# Editing an antibody Fv against a DUF2513 domain-containing protein

The starting design is an antibody Fv set against a DUF2513 domain-containing protein from Oceanithermus sp. Its heavy chain sits mainly on the target's strands and loops, and its light chain mainly on the helices. All structures and binding effects here are computed, and none is measured.

Target sequence: MELDWELFNSILKRVESMPPGDWLQLDDPLEVEHALLLRDGGLVELLDVSTHDGKAVVIKRLTLQGHNYLNHIRNETVYRKLKEYVAQSGGRFAFDVILALAKKYALGLMS

Starting design: VH: EVQLVQSGPELKKPGASVKVSCKASGYDFTKSPMNWVRQAPGQGLEWMGWISALLDSTTYADDFKGRFVFSLDTSVSTAYLQISSLKAEDTAVYYCERLLFGNNWGQGTLVTVSS VL: DIQVTQSPSSLSASVGDRVTITCITSTDIYSFLNWYQQKPGKVPKLLISGASRLKPGVPSRFSGSGSGTDFTLTISSLQPEDVATYYCLQTFTTPWTFGQGTKVEIK

The predicted pose of the binder on its target:
């Protein structure tokens, strides 16, 4: 399965838009796989609601790390540098590297 | 095979109540929320909201907060839509839809409200 | 609430014509948009999820495109069985919002 950085970002932004107590349900195989990776990366809390019909998840909320990542990429310079990294990777990036770079680029701007 | 079978058409007077049922089969009823969608005669689709047993959660669109109540009976895999204090503008077809994995719609229940 | 404006409200085209339907949203919804087909007297059918992902069993002449606020459903070669009303639905945030619908007819 090919990873899509903008799909990661769109899922996180959708979760951020939810009022407290709401949730995001995903049942598309590509979205589900991306959501599971976001959970593994510590950015969201989710429940596995898979059935015999297929895999599905419910994202309950962003974690603090998820909120922080989104705040970092709101900076246009950080977003652009990450986009360049992803483009140069040819779609073969590790999401944990994305998280580390987002933090590093954000910290570099604080100087 | 996933099936959603809704109760039959209803003819009601203003001020009455109606309870539409939606019996599900072919999937784990508790793991998928049930969507409710309204379509007035000759009109477009309106999302009414959803109810989930697993999440113990119900969400209503703004126009449907109040007189419209979603409920579930998980022992018989059935979702319900109750409408109280019926008005003429409540005349519509009401659909249940399995939220997960798409394309599983009940056949619709026509509720007609006339004096 | 997110407004979804669908256009045109109706259209008439010949068999084989390319048909384009648009939905515009009042705010960025990324790719959280679905397209539905409702044939006369039938229940709605999900054609496309996530703006562009064709559901299994949907003919390849259907395609979806767009992200952000501007979205398009295209029927590359209209067939008689495509006579229906088409709806977009934003699923970015509750309340979910349908477009007004586009009625497609054959000349």
């Amino acid at each position: 399965m090919e990873l899509d950085w903008e799909l990661f970002n769109s899922i996180l932004k959708r979760v951020e838009s939810m009022p407290p107590g709401d949730w995001l349900q995903l049942d598309d195989p590509l979205e589900v796989e991306h959501a599971l990776l976001l959970r593994d990366g510590g950015l969201v809390e989710l429940l596995d609601v898979s059935t015999h019909d297929g895999k599905a998840v419910v994202i309950k909320r962003l974690t603090l790390q998820g909120h922080n990542y989104l705040n970092h990429i709101r900076n246009e310079t950080v977003y652009r540098k990450l986009k360049e990294y992803v483009a140069q990777s040819g779609g073969r990036f590790a999401f944990d590297v994305i998280l580390a770079l987002a933090k590093k680029y954000a910290l570099g701007l604080m100087s | 095979e996933v099936q959603l079978v809704q109760s039959g058409p209803e003819l009601k007077k203003p001020g009455a109540s109606v309870k539409v049922s939606c019996k599900a089969s072919g999937y784990d009823f508790t793991k998928s929320p049930m969507n409710w969608v309204r379509q007035a005669p000759g009109q477009g689709l309106e999302w009414m909201g959803w109810i989930s047993a697993l999440l113990d959660s119900t969400t209503y669109a703004d126009d449907f907060k109040g007189r419209f109540v979603f409920s579930l009976d998980t022992s018989v895999s059935t979702a319900y839509l109750q409408i109280s204090s019926l008005k003429a503008e409540d005349t519509a077809v009401y659909y249940c839809e399995r939220l997960l994995f798409g394309n599983n719609w009940g056949q619709g229940t026509l509720v007609t409200v006339s004096s | 609430d997110i407004q979804v404006t669908q256009s045109p409200s109706s259209l008439s085209a010949s068999v084989g014509d390319r048909v384009t339907i648009t939905c515009i949203t009042s705010t960025d919804i990324y790719s959280f948009l679905n397209w539905y087909q409702q044939k006369p007297g039938k229940v709605p059918k999900l054609l496309i999820s996530g703006a562009s992902r064709l559901k299994p069993g949907v003919p390849s002449r259907f395609s979806g495109s767009g992200s952000g606020t501007d979205f398009t459903l295209t029927i590359s070669s209209l067939q008689p069985e495509d006579v229906a009303t088409y709806y977009c639905l934003q699923t970015f945030t509750t309340p979910w919002t349908f477009g007004q619908g586009t009625k497609v007819e054959i000349k």

Numbering is sequential along each chain, rather than by an antibody scheme. Fv residues are marked heavy or light, and their contact partners are always target residues. Each candidate edits the parent, the best design so far, and is carried forward only if predicted to beat it.

## Light R53->E and light T91->W

Light R53 forms salt bridges with target D28 and E31, while light T91 hydrogen-bonds through its backbone to R14. The predicted effect on binding, judged against the parent, is a large reduction. No reliable pose emerges. Glutamate would face an acidic patch, and tryptophan may not fit.

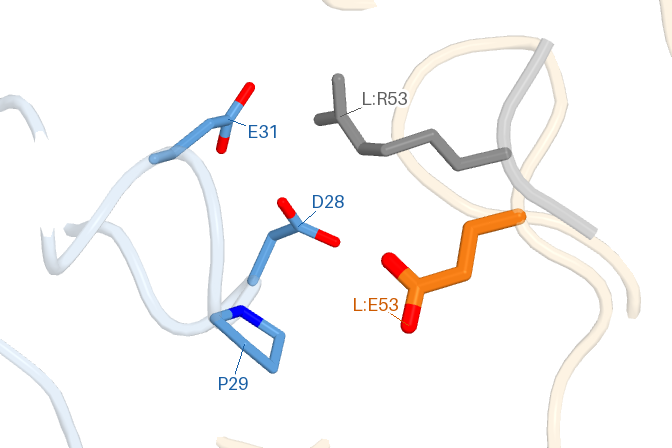
Light R53->E by target D28, P29 and E31, with old side chains gray, new ones orange and target residues blue in all close-ups. Only one of the repeated predictions is pictured each time, with dashes for its possible hydrogen bonds; the text goes by what most predictions agree on, which may be fewer bonds.

## Heavy Y27->D and heavy R98->Q

Heavy Y27 grazes target D53, the salt-bridge partner of heavy R98. Binding is expected to get much weaker. The pose is uncertain, but removing a positive charge and adding a negative one near D53 is a plausible cause.

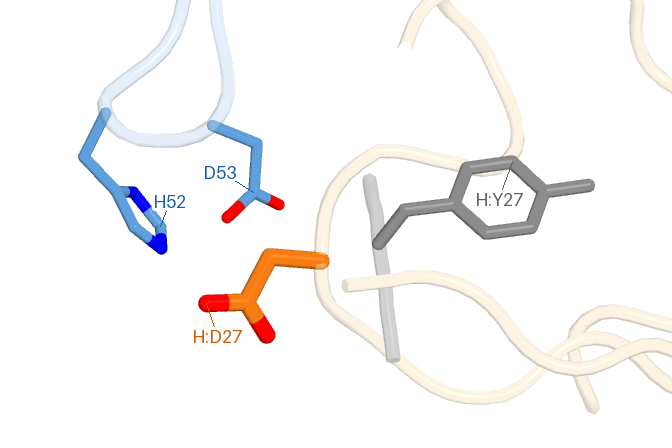
Heavy Y27->D by target H52 and D53.

## Heavy D28->T and heavy K31->H

Heavy D28 has no steady contact, while heavy K31 lies against target V49 and T51 and hydrogen-bonds to the S50 backbone. Predicted binding is flat against the parent. Threonine brushes T51, and histidine keeps the packing without the hydrogen bond, which therefore looks dispensable.

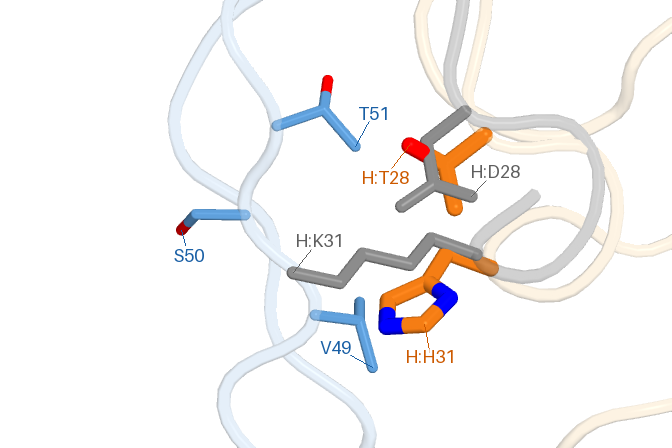
Heavy K31->H and D28->T by target V49, S50 and T51.

## Heavy L55->P and light F32->W

Heavy L55 rests on target W23 and V58, and light F32 on S10, I11 and R14. Modelled binding improves, and this candidate becomes the parent. Proline keeps leucine's contacts. Tryptophan hydrogen-bonds to S10 and extends to L24, L26 and E31, suggesting that the larger ring fills spare room, though neither edit is tested alone.

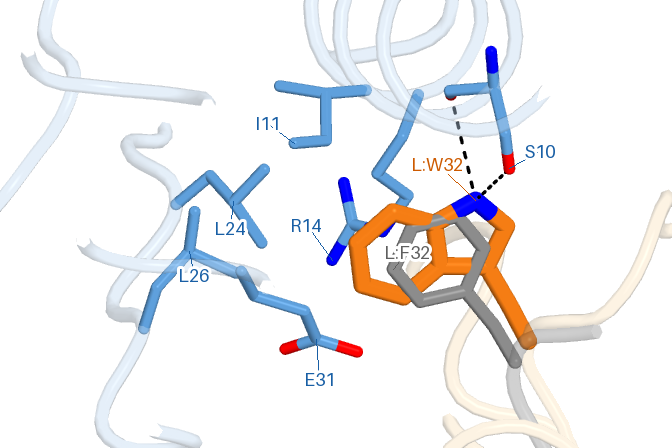
Light F32->W among target S10, I11, R14, L24, L26 and E31.

## Heavy P55->I and heavy L100->I

Heavy P55 touches target W23 and V58, while heavy L100 spans Q25, D27 and A56. The computed effect is a reduction in binding. Heavy I55 retains only W23, and heavy I100 only Q25. Isoleucine branches close to the backbone and may fit these surfaces poorly.

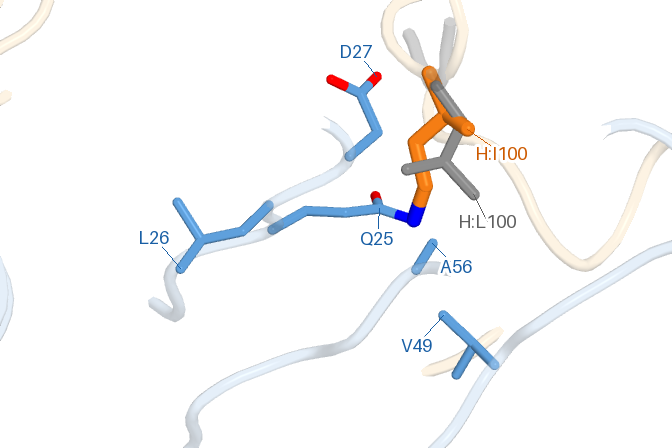
Heavy L100->I by target Q25, D27 and A56.

## Heavy S57->W, heavy L100->N and light T91->D

Heavy S57 hydrogen-bonds to target W23, heavy L100 covers Q25, D27 and A56, and the light T91 backbone bonds to R14. Binding is predicted to get far weaker. Tryptophan trades W23 for G21, asparagine bonds to Q25 but loses A56, and aspartate keeps the backbone bond. The lost heavy-chain contacts may be responsible.

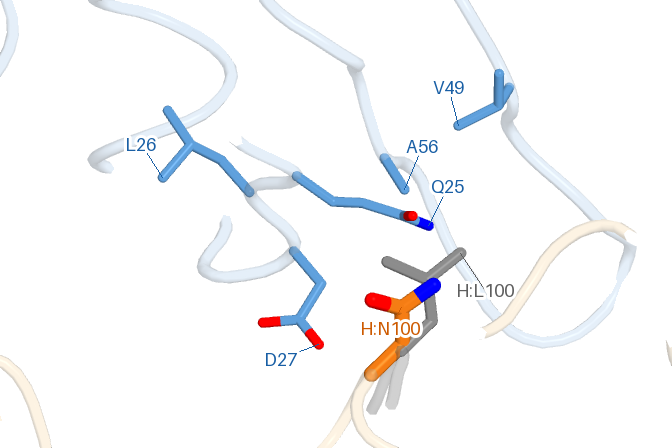
Heavy L100->N by target Q25, D27 and A56.

## Heavy G102->Y, light R53->A and light F92->D

Heavy G102 skims target D27, light R53 pairs with D28 and E31, and light F92 lies along K13, R14 and S17. Expected binding is sharply down on the parent. The Fv cannot be placed with confidence. Lost salt bridges, lost aromatic packing and crowding by tyrosine could each contribute.

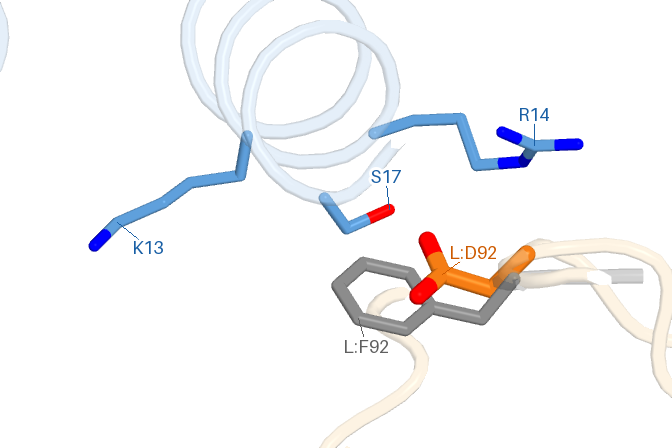
Light F92->D, laid onto the parent's pose, by target K13, R14 and S17.

## Heavy W50->L and light Y30->R

Heavy W50 meets target W23, and light Y30 meets K13. Modelled binding worsens greatly. Leucine still touches W23, but arginine hardly reaches K13, and light W32 loses its I11 packing and a hydrogen bond to S10. The smaller leucine may leave a gap, and K13 may repel arginine.

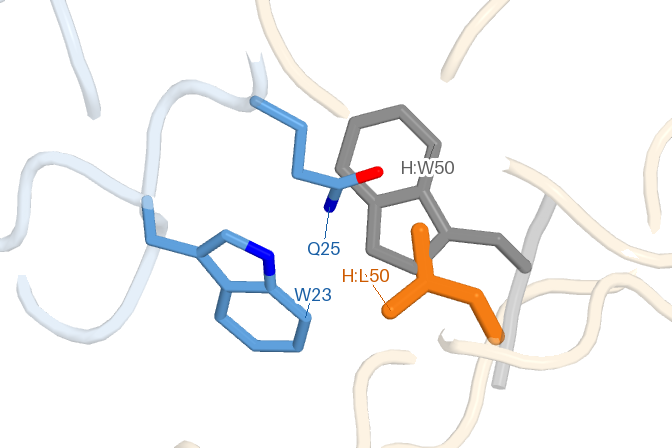
Heavy W50->L by target W23 and Q25.

## Heavy S52->F and light T91->D

Heavy S52 sits against target W23, and light T91 makes its backbone bond to R14. The predicted effect is an improvement, so both edits enter the parent. Phenylalanine reaches V58, heavy W50 shifts from W23 to M18 and D22, and aspartate adds a salt bridge to R14. Nonpolar packing and charge pairing may both help. Light T91->D also appears in an earlier, much poorer candidate, where the accompanying edits probably did the harm.

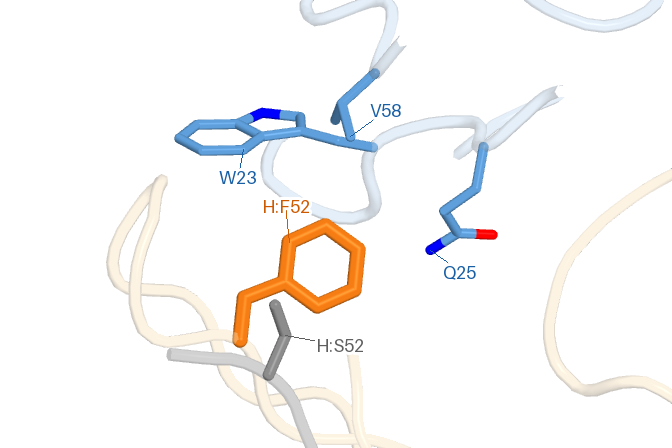
Heavy S52->F by target W23, Q25 and V58.

## Heavy D28->L, heavy D56->L and heavy T59->Q

Heavy D28 and heavy D56 only graze target T51 and W23 respectively, while heavy T59 hydrogen-bonds to D22. Binding is expected to get weaker. Heavy L28 settles on T51, heavy L56 finds no steady partner, and glutamine touches D22 without bonding. Threonine's short hydroxyl side chain may suit that aspartate better.

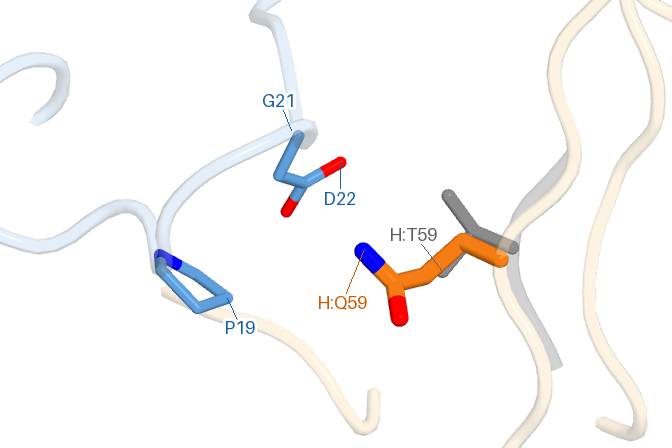
Heavy T59->Q by target P19, G21 and D22.

## Heavy P33->F, heavy P55->A and light T94->D

Heavy P33 contacts target Q25, heavy P55 contacts W23 and V58, and light T94 hydrogen-bonds to D22. Computed binding is down against the parent. Phenylalanine adds W23 and a backbone bond to Q25, but alanine loses V58, and aspartate brings a negative charge near D22. Repulsion there plausibly outweighs the gains.

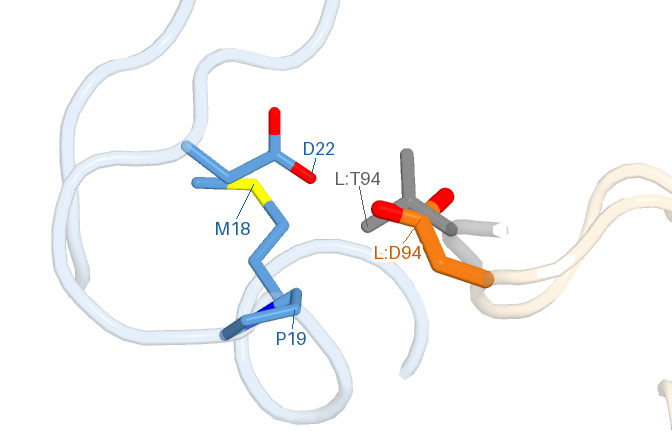
Light T94->D by target M18, P19 and D22.

## Heavy F52->Y and light Y30->F

Heavy F52 leans on target V58, and light Y30 on K13. Predicted binding holds, and the parent stays. Both rings keep their contacts, and tyrosine adds hydrogen bonds to Q25 and the W23 backbone. These may only repay the cost of taking its hydroxyl out of water.

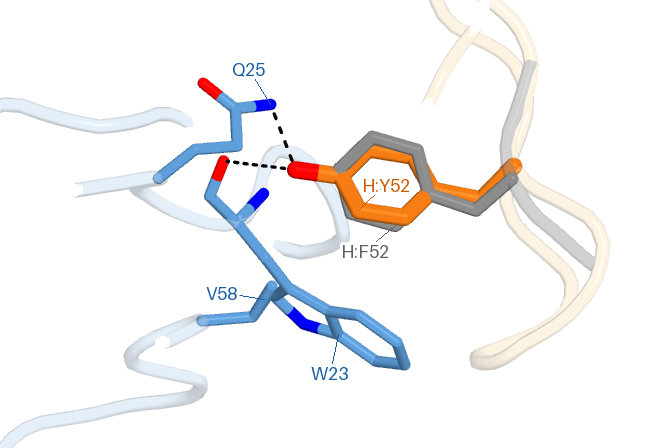
Heavy F52->Y by target W23, Q25 and V58.

## Heavy P55->F and light F92->Q

Heavy P55 touches target W23 and V58. Light F92 covers K13, R14 and S17, with a backbone bond to S17. The modelled effect is a reduction in binding. Phenylalanine gains L47 and K60, but heavy W50 and T59 lose their packing on D22. Glutamine bonds to S17 yet gives up K13. Extra contacts in one place apparently fail to offset losses elsewhere.

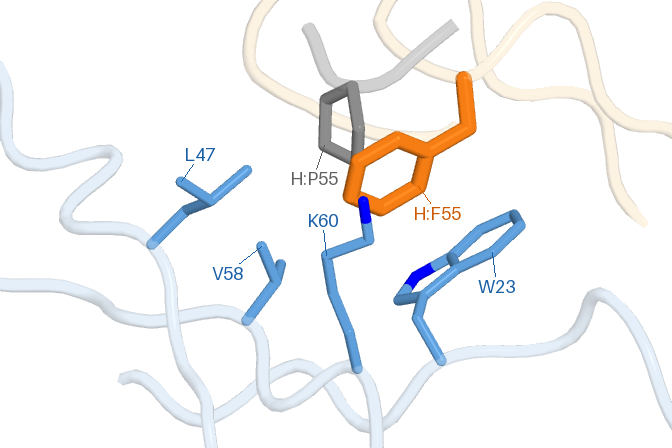
Heavy P55->F by target W23, L47, V58 and K60.

## Heavy P33->Y, light S31->R and light F92->Y

Heavy P33 touches target Q25, light S31 has no steady partner, and light F92 lies along K13, R14 and S17. Binding is predicted to get stronger, making this the new parent. Heavy Y33 packs across D22, W23 and Q25 and hydrogen-bonds to each, while heavy W50 and S57 also bond to D22. Light R31 forms a salt bridge with D4, and light Y92 keeps K13 and R14 but loses S17. The D22 network and the new charge pair are likely contributors, though neither is isolated.

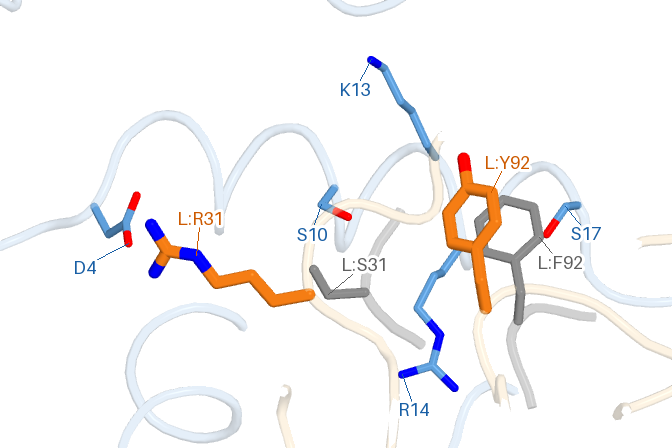
Light F92->Y and S31->R by target D4, K13, R14 and S17.

## Heavy Y33->F and heavy S57->L

Heavy Y33 spans target D22, W23 and Q25, and both it and heavy S57 hydrogen-bond to D22. Expected binding is far below the parent's. Phenylalanine now rests on Q25 and V58, leucine rests on W23, and heavy W50 also loses its D22 bond. Removing both hydroxyls appears to dismantle the network.

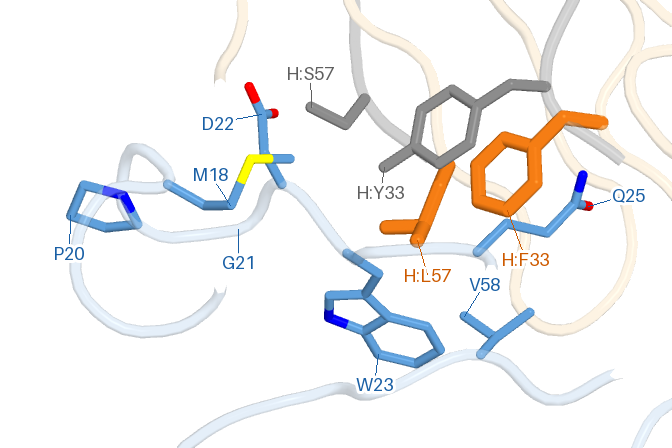
Heavy Y33->F and S57->L by target D22, W23, Q25 and V58.

## Heavy S32->T, heavy L54->G and heavy R98->Y

Heavy S32 brushes target Q25, heavy L54 packs against W23, and heavy R98 pairs with D53. Computed binding worsens sharply. Threonine bonds to Q25, but glycine and tyrosine make no steady contact, and heavy Y33 and F52 slip off Q25 and V58 respectively. The lost salt bridge and packing probably outweigh the new bond.

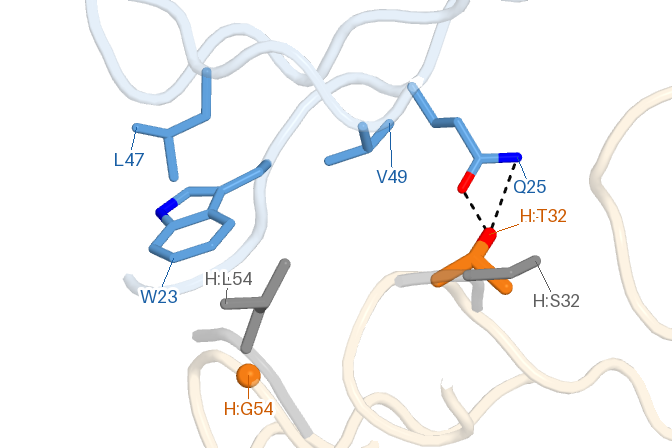
Heavy L54->G and S32->T by target W23, Q25, L47 and V49.

## What the predictions favor

The best design carries heavy P33->Y, S52->F and L55->P with light S31->R, F32->W, T91->D and F92->Y. It is predicted to bind far better than the start, with a confidently modelled interface.

Final design: VH: EVQLVQSGPELKKPGASVKVSCKASGYDFTKSYMNWVRQAPGQGLEWMGWIFALPDSTTYADDFKGRFVFSLDTSVSTAYLQISSLKAEDTAVYYCERLLFGNNWGQGTLVTVSS VL: DIQVTQSPSSLSASVGDRVTITCITSTDIYRWLNWYQQKPGKVPKLLISGASRLKPGVPSRFSGSGSGTDFTLTISSLQPEDVATYYCLQDYTTPWTFGQGTKVEIK

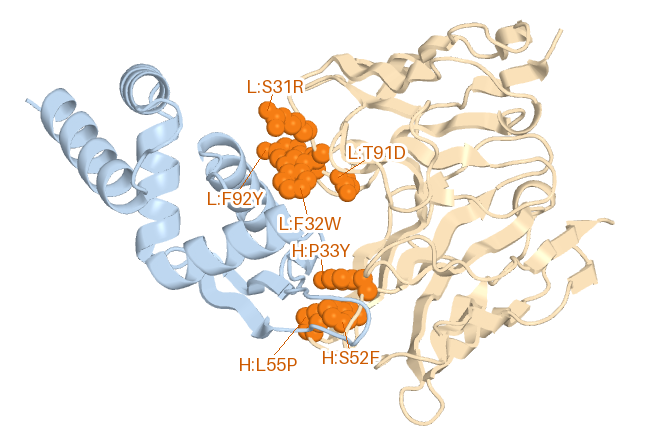
The final complex, with the target pale blue, the Fv pale orange and side chains that differ from the start as orange spheres.

Because edits come in groups, each position's preference is an inference. The predictions favor arginines facing the target's acidic residues: heavy R98 at D53, light R53 at D28 and E31, and light R31 at D4. Target D22 suits hydrogen-bond donors, supplied by heavy Y33, W50, S57 and T59.

Rings suit the helical face, with light W32 among S10, I11 and L26 and light Y92 along K13 and R14. Light D91 sits by R14, although its salt bridge is absent from the final model. On the heavy side, the predictions favor phenylalanine or tyrosine at 52 against target V58, L54 and P55 against W23, and L100 with the unedited F101 around D27 and A56.

They disfavor replacing heavy R98 or light R53, putting acids near target D22, D53 or the D28 and E31 patch, shrinking heavy W50 or L54, and exchanging heavy S57 for a bulky nonpolar side chain.